# Designing a minibinder for a tetratricopeptide repeat protein

The target was a tetratricopeptide repeat protein from Hyphomicrobiales.

Target sequence: MSILDDHPLRHLDPEMLATKGPEIIDTVMRELGLQDNAIYSAIRAGATPAAALGLDKKHTEALYEKGYDLLQVGDTTRARTVLTTLMTLDPSEERGIYAMAASYQMDGRFETAAQLYTTFITMDATNPEGYLRLGECLMAVGELDNAEGCFDLAREEARRGHGSPGSAAVADQRLAEVRALKSMPGKG

Starting minibinder: MSKKLTEEQIESIEVWFDLMLKALEKMKDSGLIDSFTFDEDDDKSVSALDAWREFYEEFKKRVKR

The two are predicted to dock like this:
């Protein structure tokens, strides 16, 4: 259940952050006379927290690359630590959410992974990779109809030219796999 | 503390400050970013942490008034 157990943002109400967070922050900063604080002014103007703090793209890219490399060697625990730091410093970097989800999927924590892939999809709704990975998590927990729906969406987006050149072929393969599972004796 | 601000509003902002502080401390203390970048970037991790601490201290001072 606790998909963000050690994530720095785990205690924040997501709906409050999405709808009221910027208004609340601005109200508090105005009342305290901090409207002109350099860090806050930059964030209000659209800078990431990283940029407002004098970190640049090479720093956040290095965090992503290290997180990815740690996943490649199977060190999901250290990968999640690095990716949590990245997500805090640059919340708009959807690759961070995707890699975090992949870390949980690699550990067989498919429900947690599915929740994070759903978040990734809200950030990049035409990317077939989100639907492919969500479908894989659903298939792994036996939600075969829902998995098939995800693979259909992935194929649809890939055929529209989104994602990588191989995404349509992967989606076709996953559809064949889930349909075979649904047709097996004893399923019903 | 400002009479126009609720405790709930202040606490929400304190959570934001604390989450960022912890992320920056992990970045500095574990050496994660410094070990992944160039040696000349080491003081940027320290500068970022110090800048955030200063902002958080100013916030805390103003909440108390």

All structures and outcomes described here were computed, and none was measured.

## The two binder helices

The first variant, L24V, was strongly disfavored by the calculation, and the starting design remained the reference. In the binder's first helix, L24 had rested against target L53 and L89. With valine, the binder could not be placed reliably. Valine is shorter and less suited to helices, so lost reach or a weakened helix may have been responsible.

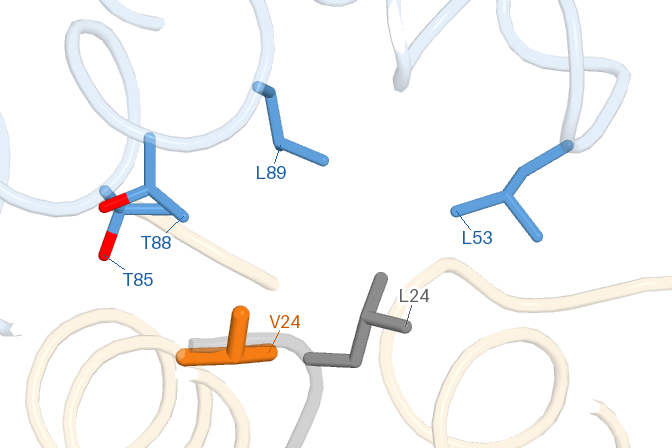
L24V overlaid on the earlier pose, with the old side chain in gray, the new one in orange and target L53, T85, T88 and L89 in blue. Dashes in these pictures mark polar contacts in a single prediction; the text follows the consensus of the predictions, so the two can differ.

With K22E, the modelled interface improved, and this variant became the reference. Neither lysine nor glutamate at this first-helix position made a lasting contact with the target. The charge reversal may have acted at a distance or within the binder, but the contacts offered no explanation.

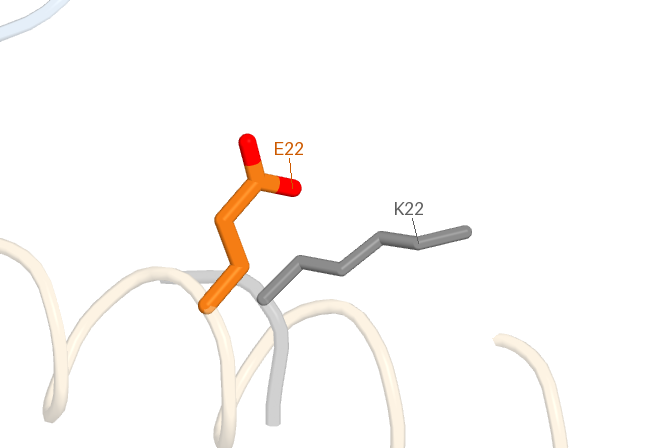
K22E, with no target residue near enough to be drawn.

V63F came out far behind in the prediction and was dropped. Near the end of the binder's second helix, V63 had touched target L32, whereas the phenylalanine variant had no dependable pose. The ring was perhaps too bulky for this spot.

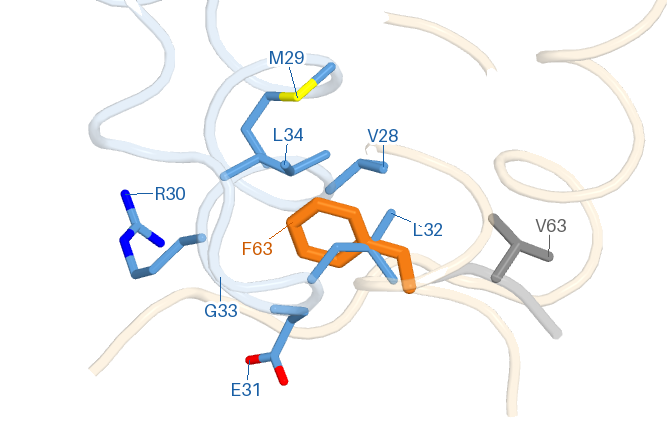
V63F overlaid on the earlier pose, beside target residues V28 through L34.

## The edges of the interface

V15Y left the prediction essentially unchanged, so the reference stayed. V15, in the first helix, had no consistent partner. Tyrosine reached target L4, H7, L9 and R10, and its backbone formed a hydrogen bond with H7. Binder L19 also met target L4, and binder E22 hydrogen-bonded to target S2. Extra contacts, in other words, did not guarantee a better modelled interface.

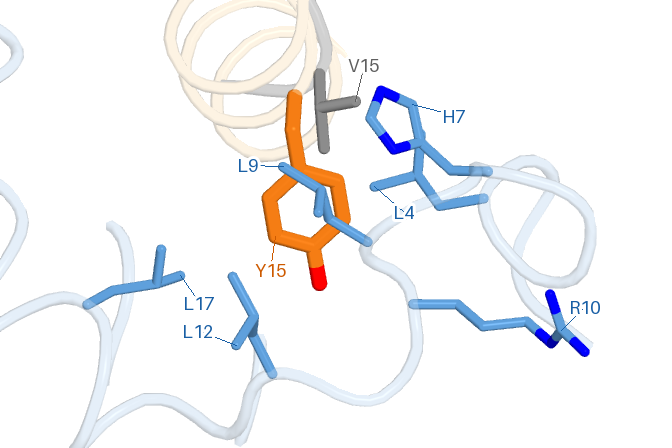
V15Y with target L4, H7, L9, R10, L12 and L17.

The calculation was similarly indifferent to I33V, which was not kept. Both side chains touched target L63 from the loop between the binder's helices, so isoleucine's extra carbon appeared dispensable. Elsewhere, binder S2 and K4 engaged target E31, while binder D41 lost touch with target H59.

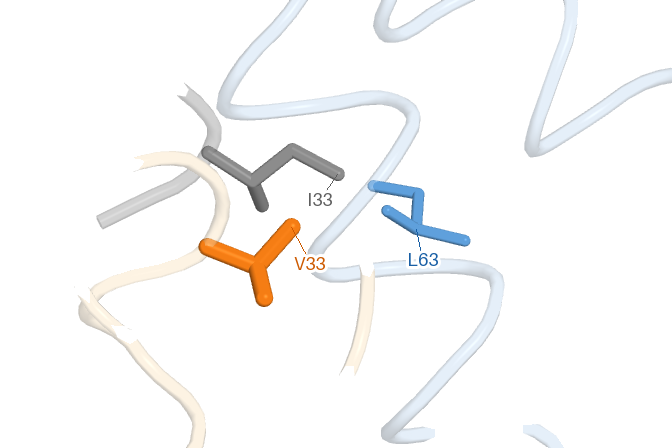
I33V beside target L63, with the old binder overlaid on the new pose.

## The first helix and its hydrophobic partners

The variant combining L19S, M20I, K26Y and M27F was favored by the calculation and became the reference. All four mutations lay in the first helix, and the binder shifted on the target. L19 had only grazed target T88, whereas S19 sat against T85. M20 had touched target P49, T88 and L89, of which I20 kept L89. Position 26 exchanged target T81 for K66, and F27 added target H59 and L63 to methionine's contact with L55.

In the new pose, binder A23 moved from target T85 and T88 to L63, and binder L24 from target L53 to L55. The backbone of binder L32 hydrogen-bonded to target H59. Aromatic rings can cover leucines and the hydrocarbon stem of a lysine, which may have helped, but no single mutation could be credited.

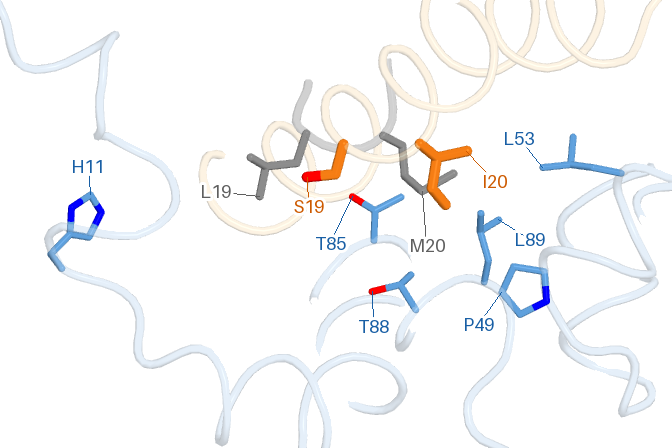
M20I and L19S with target H11, P49, L53, T85, T88 and L89.

I13F came out behind in the prediction and was discarded. Binder I13 had lain against I24, I25 and V28 on a target helix. Phenylalanine kept I25 and V28, lost I24 and reached M29. Binder F17 meanwhile lost its own contact with M29, although binder V63 gained target L32. The larger side chain seemed to have displaced a useful neighbor.

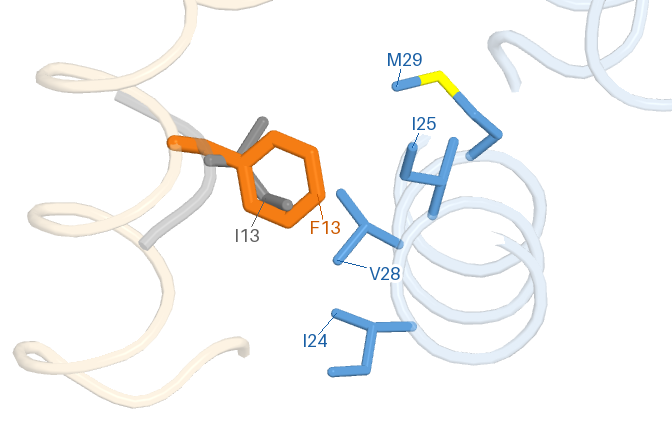
I13F against target I24, I25, V28 and M29.

When S2L, I13F, F27Q and F55T were combined, the modelled interface deteriorated sharply, and the reference was retained. No reliable pose emerged. Binder S2 had hydrogen-bonded to target E31, which a leucine side chain cannot do. F27 had covered target L55, H59 and L63, and F55, in the second helix, had spanned target M29, L34, N37, I39 and Y40. Since I13F alone had been less damaging, the other mutations probably contributed, perhaps because polar residues replaced both rings.

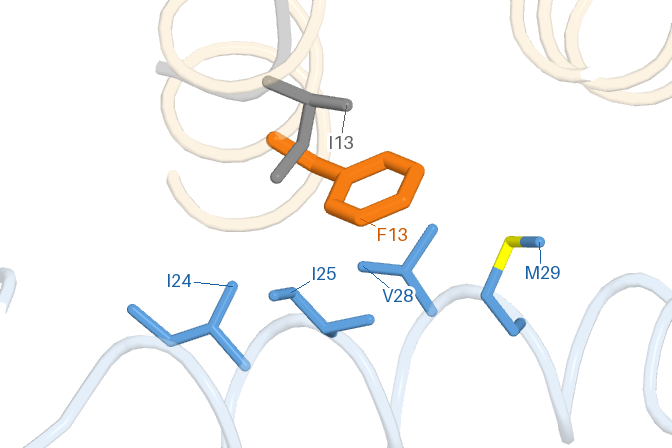
I13F, from the combined variant, with target I24, I25, V28 and M29.

## The surface around target L53 and L55

F36M made no appreciable difference to the prediction and was not adopted. In the binder's loop, F36 only brushed target L53 and G54. Methionine brushed these and L55, so neither side chain appeared to carry much of the interface.

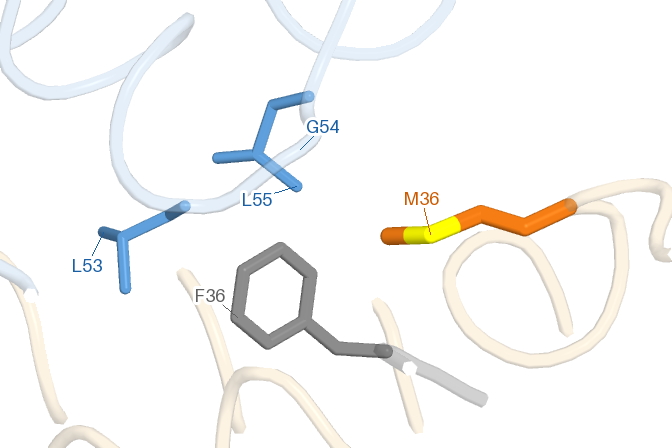
F36M near target L53, G54 and L55, with the old binder overlaid on the new pose.

The reversion F27M came out level in the prediction, and F27 stayed in the reference. Methionine retained target L55 and L63 but exchanged H59 for L89. As the pose shifted, binder I20 moved from target L89 to P49, binder A23 returned from target L63 to T85 and T88, and binder L24 left target L55. Either large hydrophobic residue could apparently serve at position 27, so the ring alone was unlikely to explain the earlier gain.

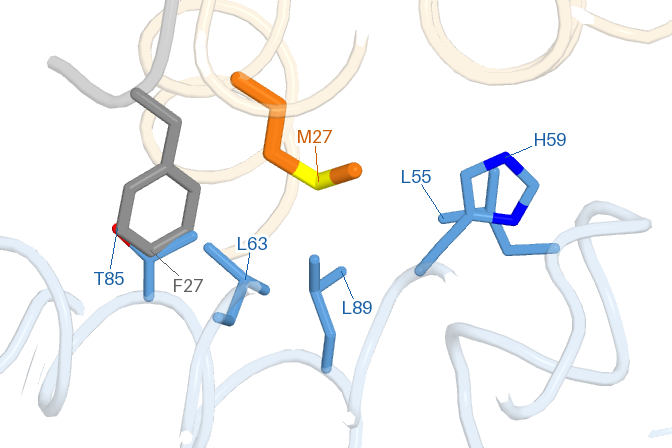
F27M with target L55, H59, L63, T85 and L89, the old binder overlaid on the new pose.

Together, E11Q, F27N, L32A and F59W were heavily disfavored by the calculation and were set aside. Position 11 had no regular partner before or after. Asparagine lost the contacts of F27, and binder A32 lacked the backbone hydrogen bond to target H59. In the second helix, W59 kept the contacts of F59 with target L32 and L34 and added M29. The pose moved, separating binder I13, A23 and L24 from target I24, L63 and L55, respectively, though contacts formed elsewhere. Losing hydrophobic bulk at position 27 was a plausible cause, but it was not isolated.

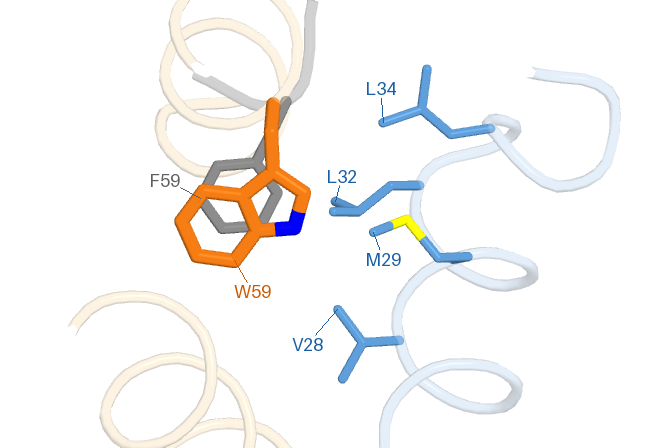
F59W with target V28, M29, L32 and L34.

L24E fell far behind the reference in the prediction and was not carried forward. Leucine had touched target L55, but glutamate found no stable partner. The binder shifted, losing the contact between its A23 and target L63 as well as the hydrogen bond to target H59. Burying a charge among leucines is costly. Taken with L24V, this suggested that the position needed both leucine's shape and its nonpolar character.

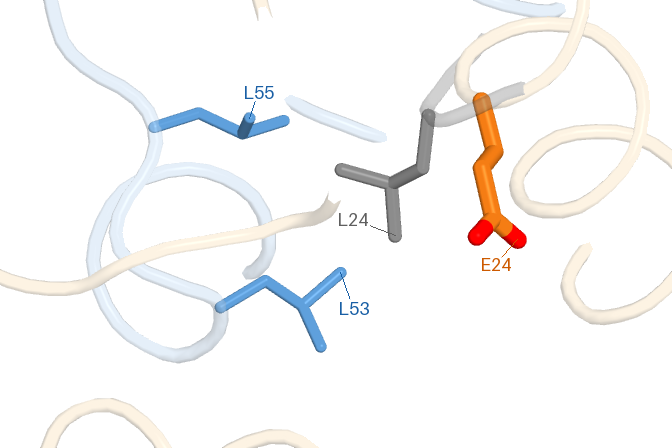
L24E beside target L53 and L55.

## The surface around target I25 and M29

With W16P, I20D, L32F and F55D, the modelled interface deteriorated severely, leaving the reference in place. The variant had no trustworthy pose. Binder W16 had contacted target I25 and I43, I20 had met target L89, L32 had hydrogen-bonded to target H59, and F55 had covered the patch around target M29 and I39. Proline disrupts helices and aspartate suits hydrophobic surfaces poorly, so several causes were possible.

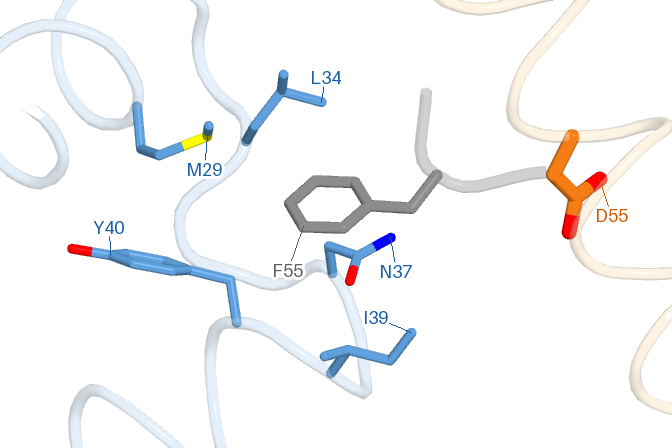
F55D overlaid on the earlier pose, with target M29, L34, N37, I39 and Y40.

The calculation also strongly disfavored the combination of S2A, E11A, W16L and D29S, which was dropped. A2 lost serine's hydrogen bond and only skimmed target E31. Binder positions 11 and 29 had no persistent contacts in either form. L16 gave up tryptophan's contacts with target I25 and I43 and merely grazed T88. Binder I13 also left target I24, while binder F59 and V63 gained target M29 and L32, respectively. Removal of the large indole ring was a likely contributor, though it was not tested alone.

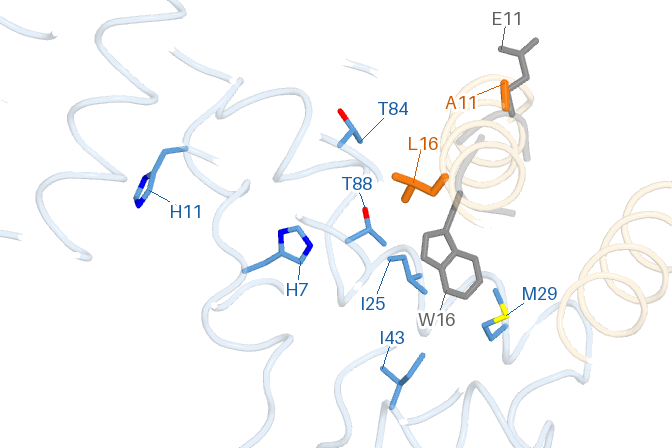
W16L and E11A with target residues including I25, M29, I43 and T88.

I13V came out ahead in the prediction and became the reference. Valine kept target I25 and V28 but released I24. Farther along the helix, binder Y26 gained target L63 and binder F27 gained target L89. Phenylalanine had also lost I24, so that contact could not account for the opposite outcomes. A smaller side chain may instead have let the helix settle more closely.

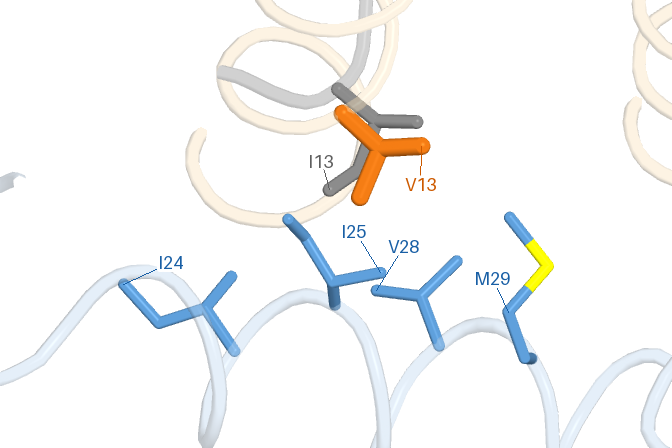
I13V against target I24, I25, V28 and M29.

F17W was disfavored by a wide margin in the calculation and was not kept. Both rings touched target M29 from the first helix, so the contacts did not explain the decline. Tryptophan may simply have been too large for the space.

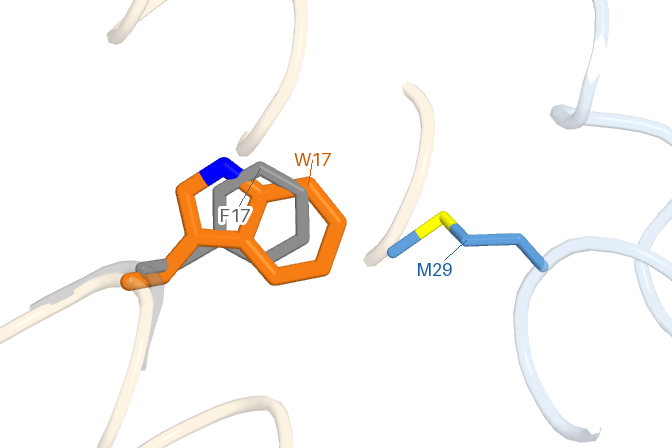
F17W beside target M29.

## What the predictions favored

The best design carried I13V, L19S, M20I, K22E, K26Y and M27F. It came out far ahead of the starting design in the prediction, with a confidently modelled interface.

Final minibinder: MSKKLTEEQIESVEVWFDSILEALEYFKDSGLIDSFTFDEDDDKSVSALDAWREFYEEFKKRVKR

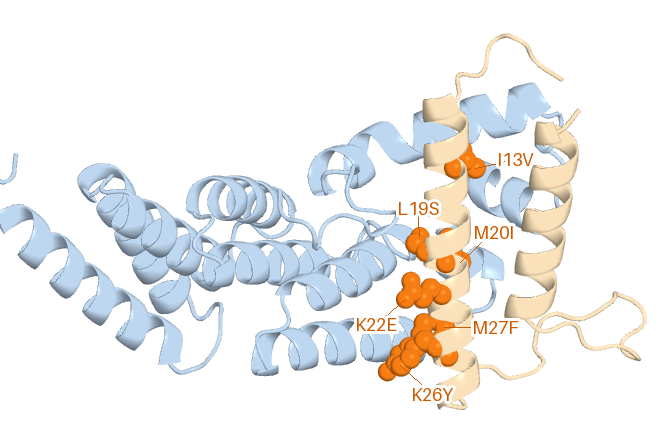
The final complex, with the target in pale blue, the binder in pale orange and side chains that differ from the start as orange spheres.

The predictions favored a largely hydrophobic face with carefully sized side chains. On the first helix, this meant a small aliphatic residue at position 13 against target I25 and V28, and phenylalanine at 17 against M29. It also meant leucine at 24 against target L53 and L55, and phenylalanine or methionine at 27 against L55 and L63. Binder W16 against target I25 and I43, I20 against T88 and L89, and Y26 against L63 and K66 completed this face, although none was tested singly.

On the second helix, binder W52, F55 and F59 supplied aromatic cover for the target surface formed by M29, L32, L34, I39, Y40 and L53, likewise without individual tests. Binder R62 hydrogen-bonded to the backbone of target L32 and G33. Away from the contacts, glutamate was preferred to lysine at binder position 22.

The calculations argued against extra bulk at binder positions 13, 17 and 63, and against valine or glutamate at 24. Combinations that put small or polar residues at 16, 27 or 55 also fared badly, while added contacts at the edge brought no predicted benefit.